Refining a nanobody against a HigA family antidote protein

The target was an addiction module antidote protein of the HigA family, from Gammaproteobacteria. Its sequence, possibly just one domain of the protein, was: MACMHPGKVLLQQYLAPLKLSQNKLARAIKVPPRRINEIVHAKRAVTADTATRLAIYFGGSATYWMHLQAEYDIEKVRKTITIQLSTIPSPLHATPELIDDGKKLPHPTPTNNIKNRIMR

The site lay mostly on helices and was rich in nonpolar side chains, with Q13, Y14, P17, L18 and K24 in one stretch, and I56 through S61, Y64, H67 and E71 in another. The starting nanobody, numbered sequentially rather than by an antibody scheme, was: EVQLVESGGGLVQAGGSLRLFCAASGFTVSNSLMAWLRQAPGKRREWVALIFRNGETNYAKSVKDRFTISRDNAKNTVSLQMNSLKPEDTAIYFCAKPNQSYGSSGWSWGQGTQVTVSS

Here is the predicted structure of the unmutated complex.
């Protein structure tokens, strides 16, 4: 699954639908406009500094933005070095004798997102 | 659990006024960007009014100077005062906030409240 760069989330879910310009955002959170421009074009990572400023302005949490960045970075690594990663031993590669009923370990379950929609 | 419940909609003649309310639970409205959205029949949902954490507001051009967004932090509610209503304002109105829960994206909104403006 492709993870969206946090700059795409900022552009598509905040700036574009709210008709909020990059310059207005940059002024509001007291950063150079080039930082916002590079972030929305996925040329610059969202740092803890930027994440904190976004959370102060929009509300919510800085960890939300850091999580988006982390997921993007991890997915990029997976796509870049997939062959090398497949040679790393997995502790989840349990022998069948050790699995009570053959169940595989579950993926993390998404919580209560039934009301979540992408704003258009 | 985040919940948003809109109320105050109804039928009103053109030129009239309505006040919409949004009761919020599961989060504090003063710590979030809050918005009113609307969806007219056969059209896409659009934003109408915003209130930022710092109290700054912004309005869609079509409603500027007629609508006022405000919040009551003690009651944890957001309001939309709508004056000089026009038939074009007929829509379902939704209270919304950005969804920043782990594993989620987009915006959260409630069931909406119907506003009908007759000519």
């Amino acid at each position: 699954m492709a993870c969206m760069h946090p700059g795409k989330v900022l552009l598509q879910q905040y700036l574009a639908p709210l008709k909020l310009s990059q310059n207005k955002l940059a002024r509001a959170i007291k950063v150079p406009p080039r930082r916002i421009n590079e972030i929305v074009h996925a040329k610059r990572a969202v740092t803890a500094d930027t994440a904190t400023r976004l959370a102060i302005y929009f509300g919510g949490s800085a960890t939300y933005w850091m999580h988006l960045q982390a997921e993007y970075d991890i997915e990029k690594v997976r796509k870049t070095i997939t062959i090398q990663l497949s040679t790393i031993p997995s502790p989840l590669h349990a022998t069948p004798e050790l699995i009570d009923d053959g169940k595989k370990l579950p993926h993390p379950t998404p919580t209560n997102n039934i009301k979540n929609r992408i704003m258009r | 659990e985040v919940q948003l419940v809109e109320s105050g909609g109804g039928l009103v003649q053109a030129g009239g006024s309505l006040r919409l309310f949004c009761a919020a639970s599961g989060f504090t409205v003063s710590n979030s960007l809050m918005a009113w959205l609307r969806q007219a029949p056969g059209k896409r949902r659009e934003w109408v009014a915003l209130i930022f954490r710092n109290g700054e507001t912004n309005y869609a051009k079509s409603v500027k100077d007629r609508f006022t967004i405000s919040r009551d932090n003690a009651k944890n509610t957001v309001s939309l005062q709508m004056n000089s209503l026009k038939p074009e304002d007929t829509a379902i109105y939704f209270c919304a906030k950005p969804n920043q829960s782990y594993g989620s994206s987009g915006w959260s909104w409630g069931q909406g409240t119907q506003v009908t403006v007759s000519s």

All structures and effects on binding were computational predictions, not measurements.

At the outset, binder N31 and L33 in CDR1 paired their backbones with target G60 and F58. Binder W47, L50 and W107 gathered around target L18, while CDR2 met target Y57 and F58, and CDR3 spanned target Q13, Y14, Y64 and H67. Each design was built from the current lead and compared with it.

The first design combined N99→I and S105→A in CDR3, and was predicted to be neutral. N99 had only grazed target Y64, whereas I99 hydrogen-bonded to target Q13 through its backbone. Position 105 brushed Q13 as either serine or alanine. Neither nonpolar side chain appeared to find a surface to cover, and the starting nanobody remained the current lead.

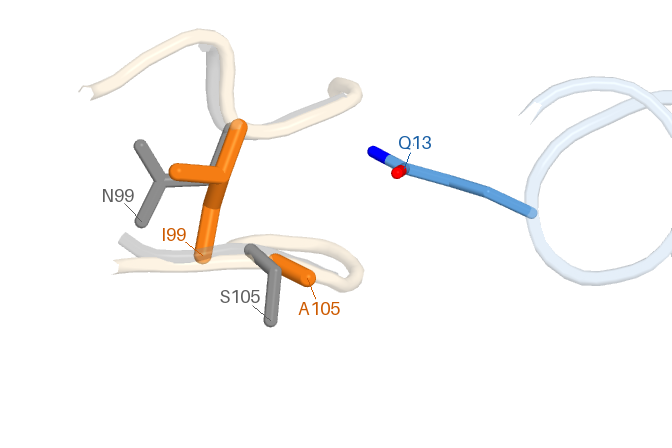
N99→I and S105→A near target Q13, with old side chains in gray, new ones in orange and target residues in blue. Only one of the repeated predictions is pictured each time, with dashes for its possible hydrogen bonds; the discussion ignores those that don't recur across predictions.

S104→Y, also in CDR3, was predicted to be tolerated, with no real gain. The serine had lain at the fringe of target Y64. The tyrosine rested against target N116, but binder G106 lost its backbone hydrogen bond to target Q13. The two changes may have offset each other, and the swap was not kept.

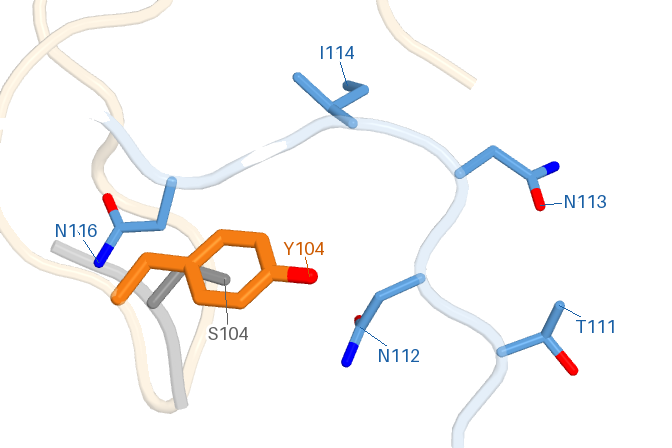
S104→Y with target T111, N112, N113, I114 and N116.

With E56→R in CDR2 and S105→T in CDR3, the modelled interaction stayed about the same. Reversing the charge removed a salt bridge to target K24 and left the arginine skimming target Y57. Meanwhile, position 105 traded a faint touch on target Q13 for packing against target V9, and binder S104 gained a backbone hydrogen bond to target Y64. Gains possibly balanced losses, and the current lead stood.

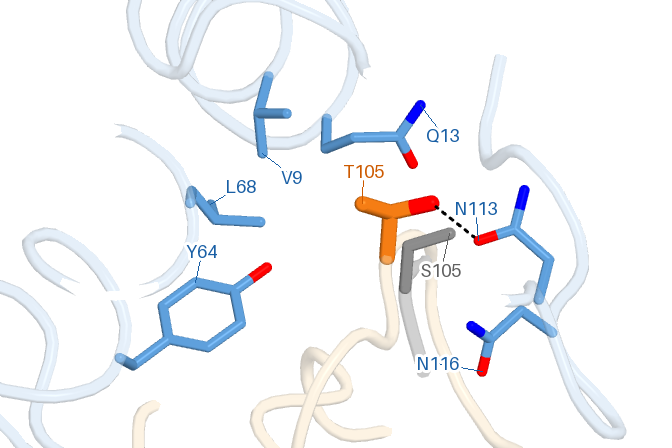
S105→T among target V9, Q13, Y64 and L68.

The next design paired R53→P in CDR2 with S101→Y in CDR3, and was expected to be a far stronger binder. R53 had leaned on target I56, while the proline lay against target Y57 and F58. S101 had lacked a consistent partner, while the tyrosine reached target P108. The nanobody also shifted, adding hydrogen bonds from the backbone of binder N99 to target Q13 and from binder Q100 to the backbone of target G59.

Proline stiffens a loop and sits well on aromatic rings, and tyrosine offers a broad packing face, so either swap could have contributed. Both were carried forward in what became the current lead.

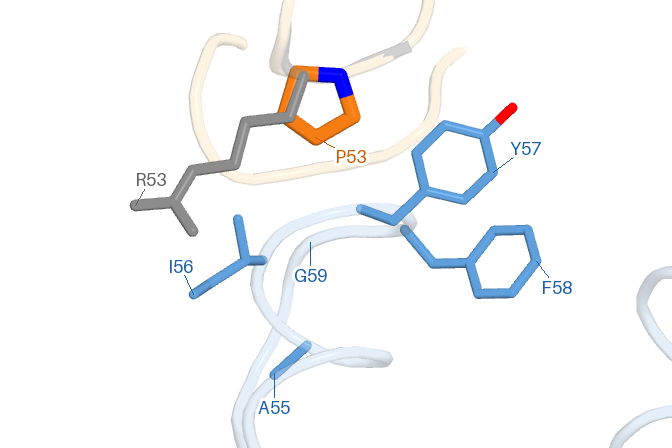
R53→P beside target I56, Y57, F58 and G59.

N99→I together with Q100→G was predicted to be strongly deleterious. Q100 had hydrogen-bonded to target Y14 and the backbones of target G59 and S61, while lying against target Y64. Glycine, with no side chain, kept only a trace of the Y64 contact. Position 99 gave up its bond to target Q13 and merely grazed Y64, and binder L33 came away from target Y14. Losing the glutamine's network was a plausible cause, although the swaps were not separated. Both were discarded.

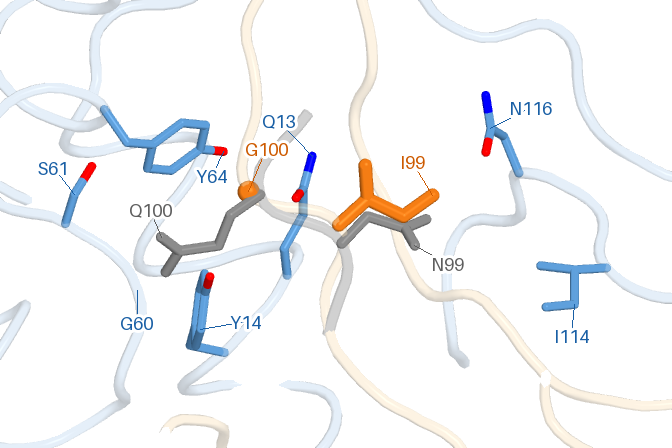
Q100→G and N99→I with target Q13, Y14, G60, S61 and Y64.

The single swap F52→H in CDR2 made the modelled interaction far weaker. Histidine still lay against target Y57 and F58, as phenylalanine had, and even added a hydrogen bond to Y57, so the contacts alone did not explain the drop. Perhaps burying a smaller, more polar ring on this aromatic patch cost more than the bond repaid. F52 stayed.

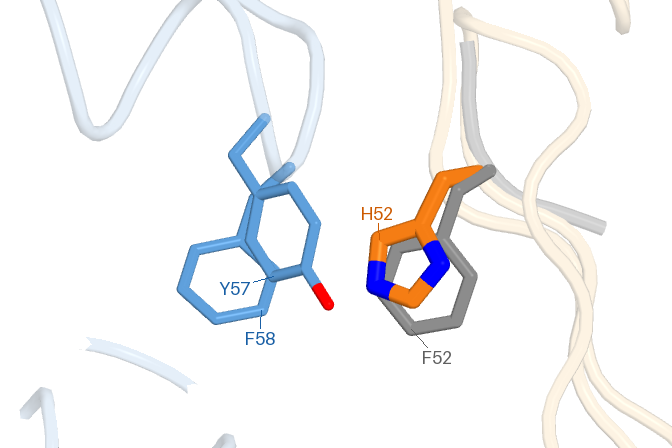
F52→H next to target Y57 and F58.

A design carrying P53→W and S105→T was predicted to be severely damaging. P53 had sat on target Y57 and F58, with S105 at the edge of target Q13, but the variant could not be placed reliably, leaving its contacts unknown. Tryptophan may have been too bulky for the space proline occupied, though that was only conjecture. Neither swap was retained.

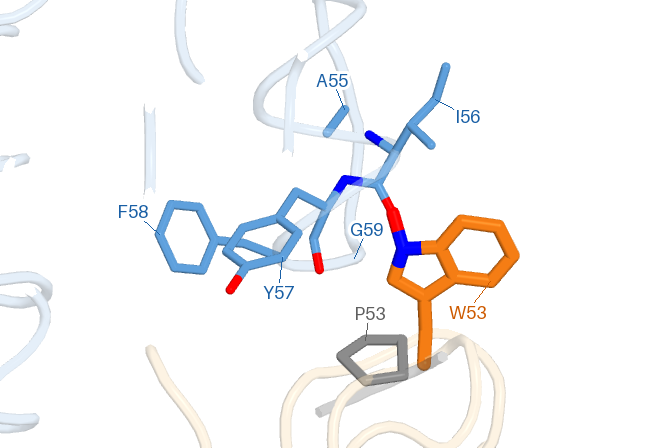
P53→W with the target stretch from A55 to G59.

W107→F in CDR3 was expected to reduce affinity sharply. The tryptophan had both hydrogen-bonded to the backbone of target Q13 and covered target L18. Phenylalanine made only glancing contact with target Q13, L18 and R117, and the backbone bond from binder N99 to Q13 also disappeared. The position seemed to need the reach and ring NH of tryptophan, both of which phenylalanine lacks, and W107 was kept.

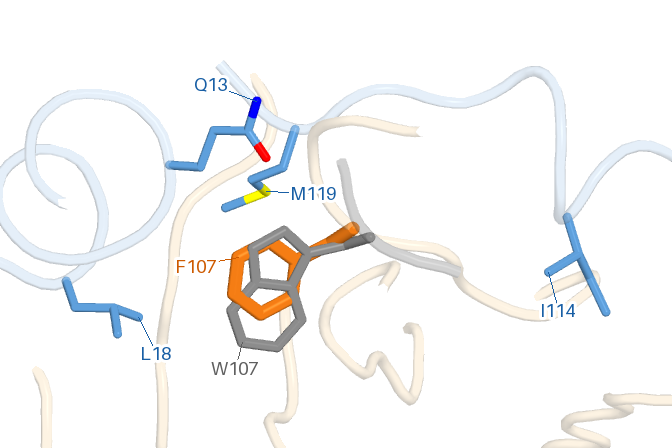
W107→F near target Q13, L18, I114 and M119.

Y102→R, in the same loop, was predicted to be beneficial. In the current lead, the tyrosine had rested on target E71 and hydrogen-bonded to it. With a shift in pose, arginine formed a salt bridge to E71 and lay along target H67. A long, positively charged side chain probably suited this spot because it could pair with the acid while covering the nearby ring. This design became the current lead.

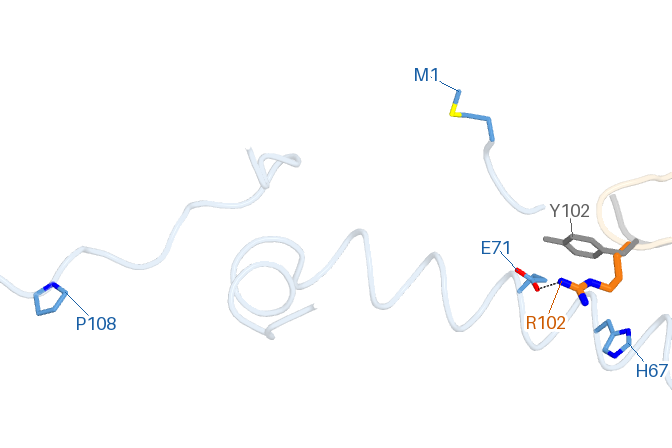
Y102→R with target M1, H67, E71 and P108.

G103→Y was expected to leave affinity essentially unchanged. Glycine had made no lasting contact, and tyrosine scarcely reached target L68. Binder S104 gained a backbone hydrogen bond to target Y64, but binder L33, N99 and Q100 lost their respective contacts with target Y14, Q13 and G59. It was not obvious why those losses cost so little. The swap was left behind.

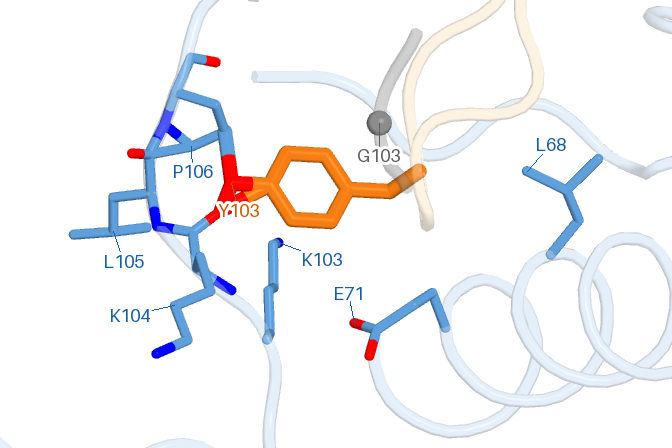
G103→Y near target L68, E71 and K103 through P106.

G103→Y was then combined with S104→G, and the pair was predicted to be neutral. Here the tyrosine settled against target K104, L105 and P106, where glycine had had no partner, and binder position 104 still only brushed target Y64. Extra packing outside the main site apparently added little, and the current lead was unchanged.

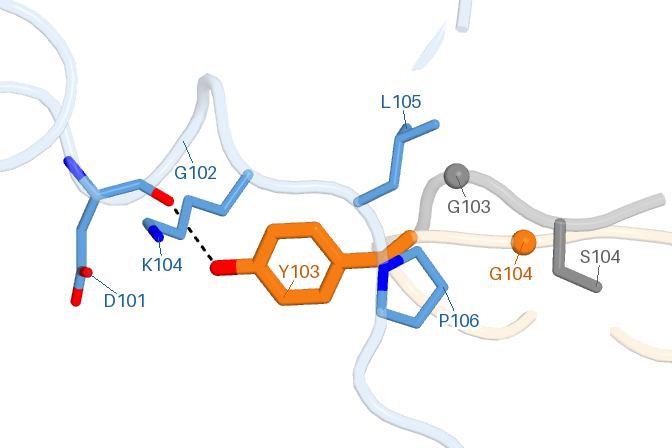
G103→Y and S104→G with target K104, L105 and P106.

With P98→I and R102→W, the nanobody was expected to be a much weaker binder. Isoleucine kept proline's contact with target Y14, and tryptophan kept arginine's with target H67, but the salt bridge to target E71 was gone. The pose moved, bringing binder Y101 onto target K115 while binder L33 and N99 lost their holds on target Y14 and Q13. The missing charge, a loop no longer braced by proline, or both could have been responsible. The pair was dropped.

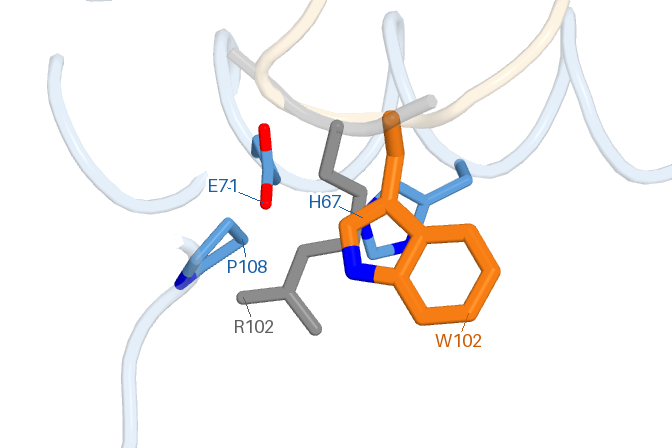
R102→W beside target H67, E71 and P108.

In CDR2, L50→Y with P53→I was predicted to be highly deleterious. Tyrosine preserved leucine's packing on target L18 and added a hydrogen bond to its backbone. Isoleucine, however, lay on target G59 instead of Y57 and F58, and binder E56 lost a hydrogen bond to target Y57. A looser grip on the aromatic patch was one possible reason, but the larger residue at position 50 could not be cleared. Neither swap was adopted.

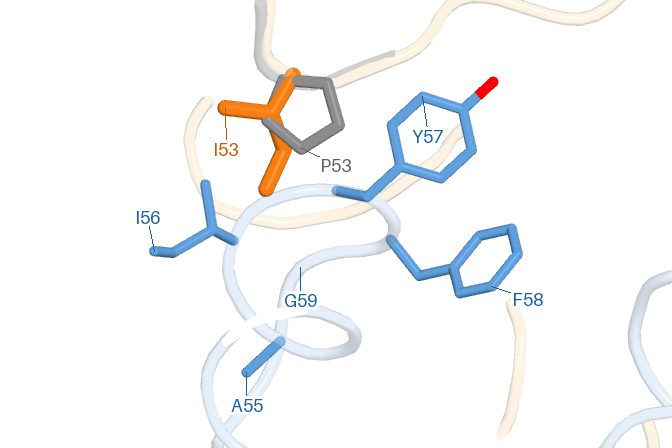
P53→I alongside target I56, Y57, F58 and G59.

After F52→V and S104→I, the modelled interaction got weaker. Phenylalanine had covered target Y57 and F58, but valine reached only Y57. Position 104 went from skirting target Y64 to packing against target M1. As the nanobody shifted, binder L33 gained contact with target L18 and binder P53 lost target Y57. Although the swaps were not isolated, the result fitted a preference for a full-sized nonpolar ring at position 52. The current lead held.

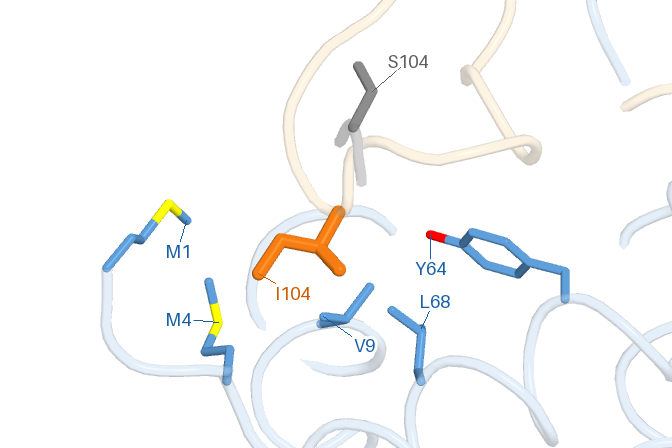
S104→I among target M1, M4, V9, Y64 and L68.

N58→K in the binder's CDR2 was predicted to be very damaging. The asparagine had no regular partner on the target, and the lysine variant gave no trustworthy binding arrangement, so contacts offered no explanation. Added positive charge near target K19 might have been unfavorable, but this remained a guess. The asparagine was retained.

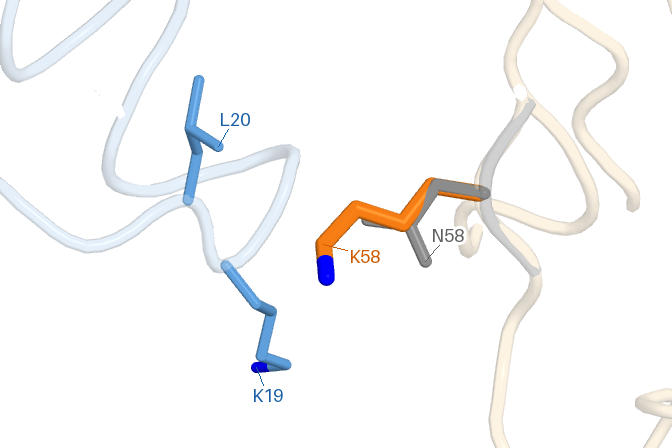
N58→K, laid onto the earlier pose, near target K19 and L20.

S104→G on its own was predicted to be tolerated, without benefit. Serine and glycine each made only marginal contact with target Y64, suggesting that the side chain had contributed little. The swap was not carried forward.

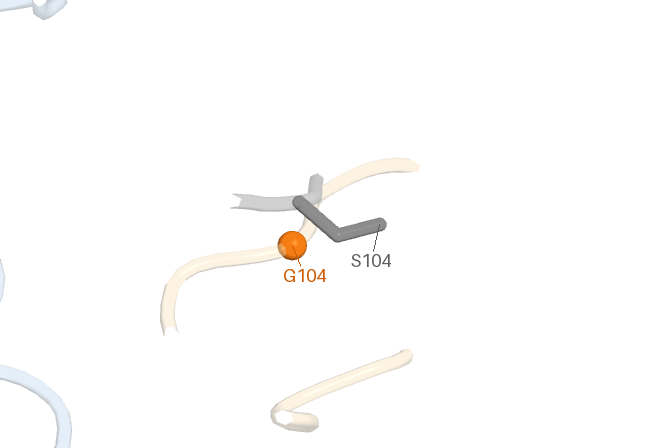
S104→G, with no target residue close enough to be drawn.

The best design overall therefore carried R53→P, S101→Y and Y102→R. It was expected to be a far stronger binder than the starting nanobody, although its interface was predicted with only moderate confidence. Its sequence was: EVQLVESGGGLVQAGGSLRLFCAASGFTVSNSLMAWLRQAPGKRREWVALIFPNGETNYAKSVKDRFTISRDNAKNTVSLQMNSLKPEDTAIYFCAKPNQYRGSSGWSWGQGTQVTVSS

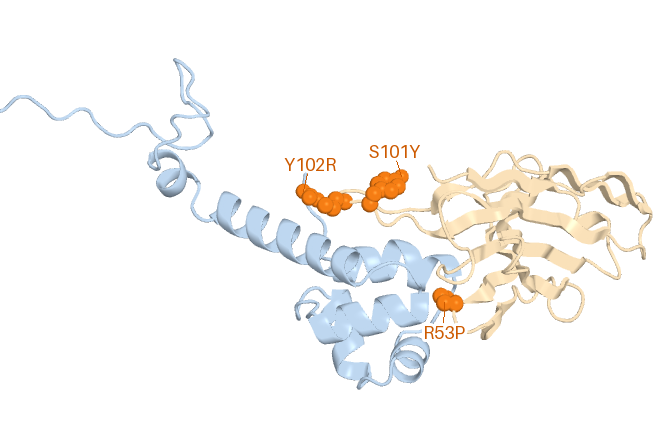
The whole final complex, with the target in pale blue, the binder in pale orange and side chains that differ from the start as orange spheres.

Taken together, the predictions favored a binder that covered target Y57 and F58 with nonpolar rings, phenylalanine at position 52 and proline at 53, though the proline's benefit was never separated from that of binder Y101. Around target L18, they favored hydrophobic cover from binder W47, L50 and W107, with W107 also bonding to the backbone of target Q13. The preferred polar contacts came from glutamine at binder position 100, linking target Y14 to the G59 to S61 loop, and arginine at 102, facing target E71. Backbone pairing by binder N31 and L33 and the salt bridge from binder E56 to target K24 completed the interface.

The swaps the predictions most clearly disfavored were a polar ring at binder position 52, a smaller ring without a hydrogen-bond donor at 107, and lysine at 58. Designs that replaced P53, Q100, or P98 and R102 also fared poorly, always with two swaps at once. Binder positions 103 to 105 accepted several side chains, but extra bulk there brought no predicted advantage.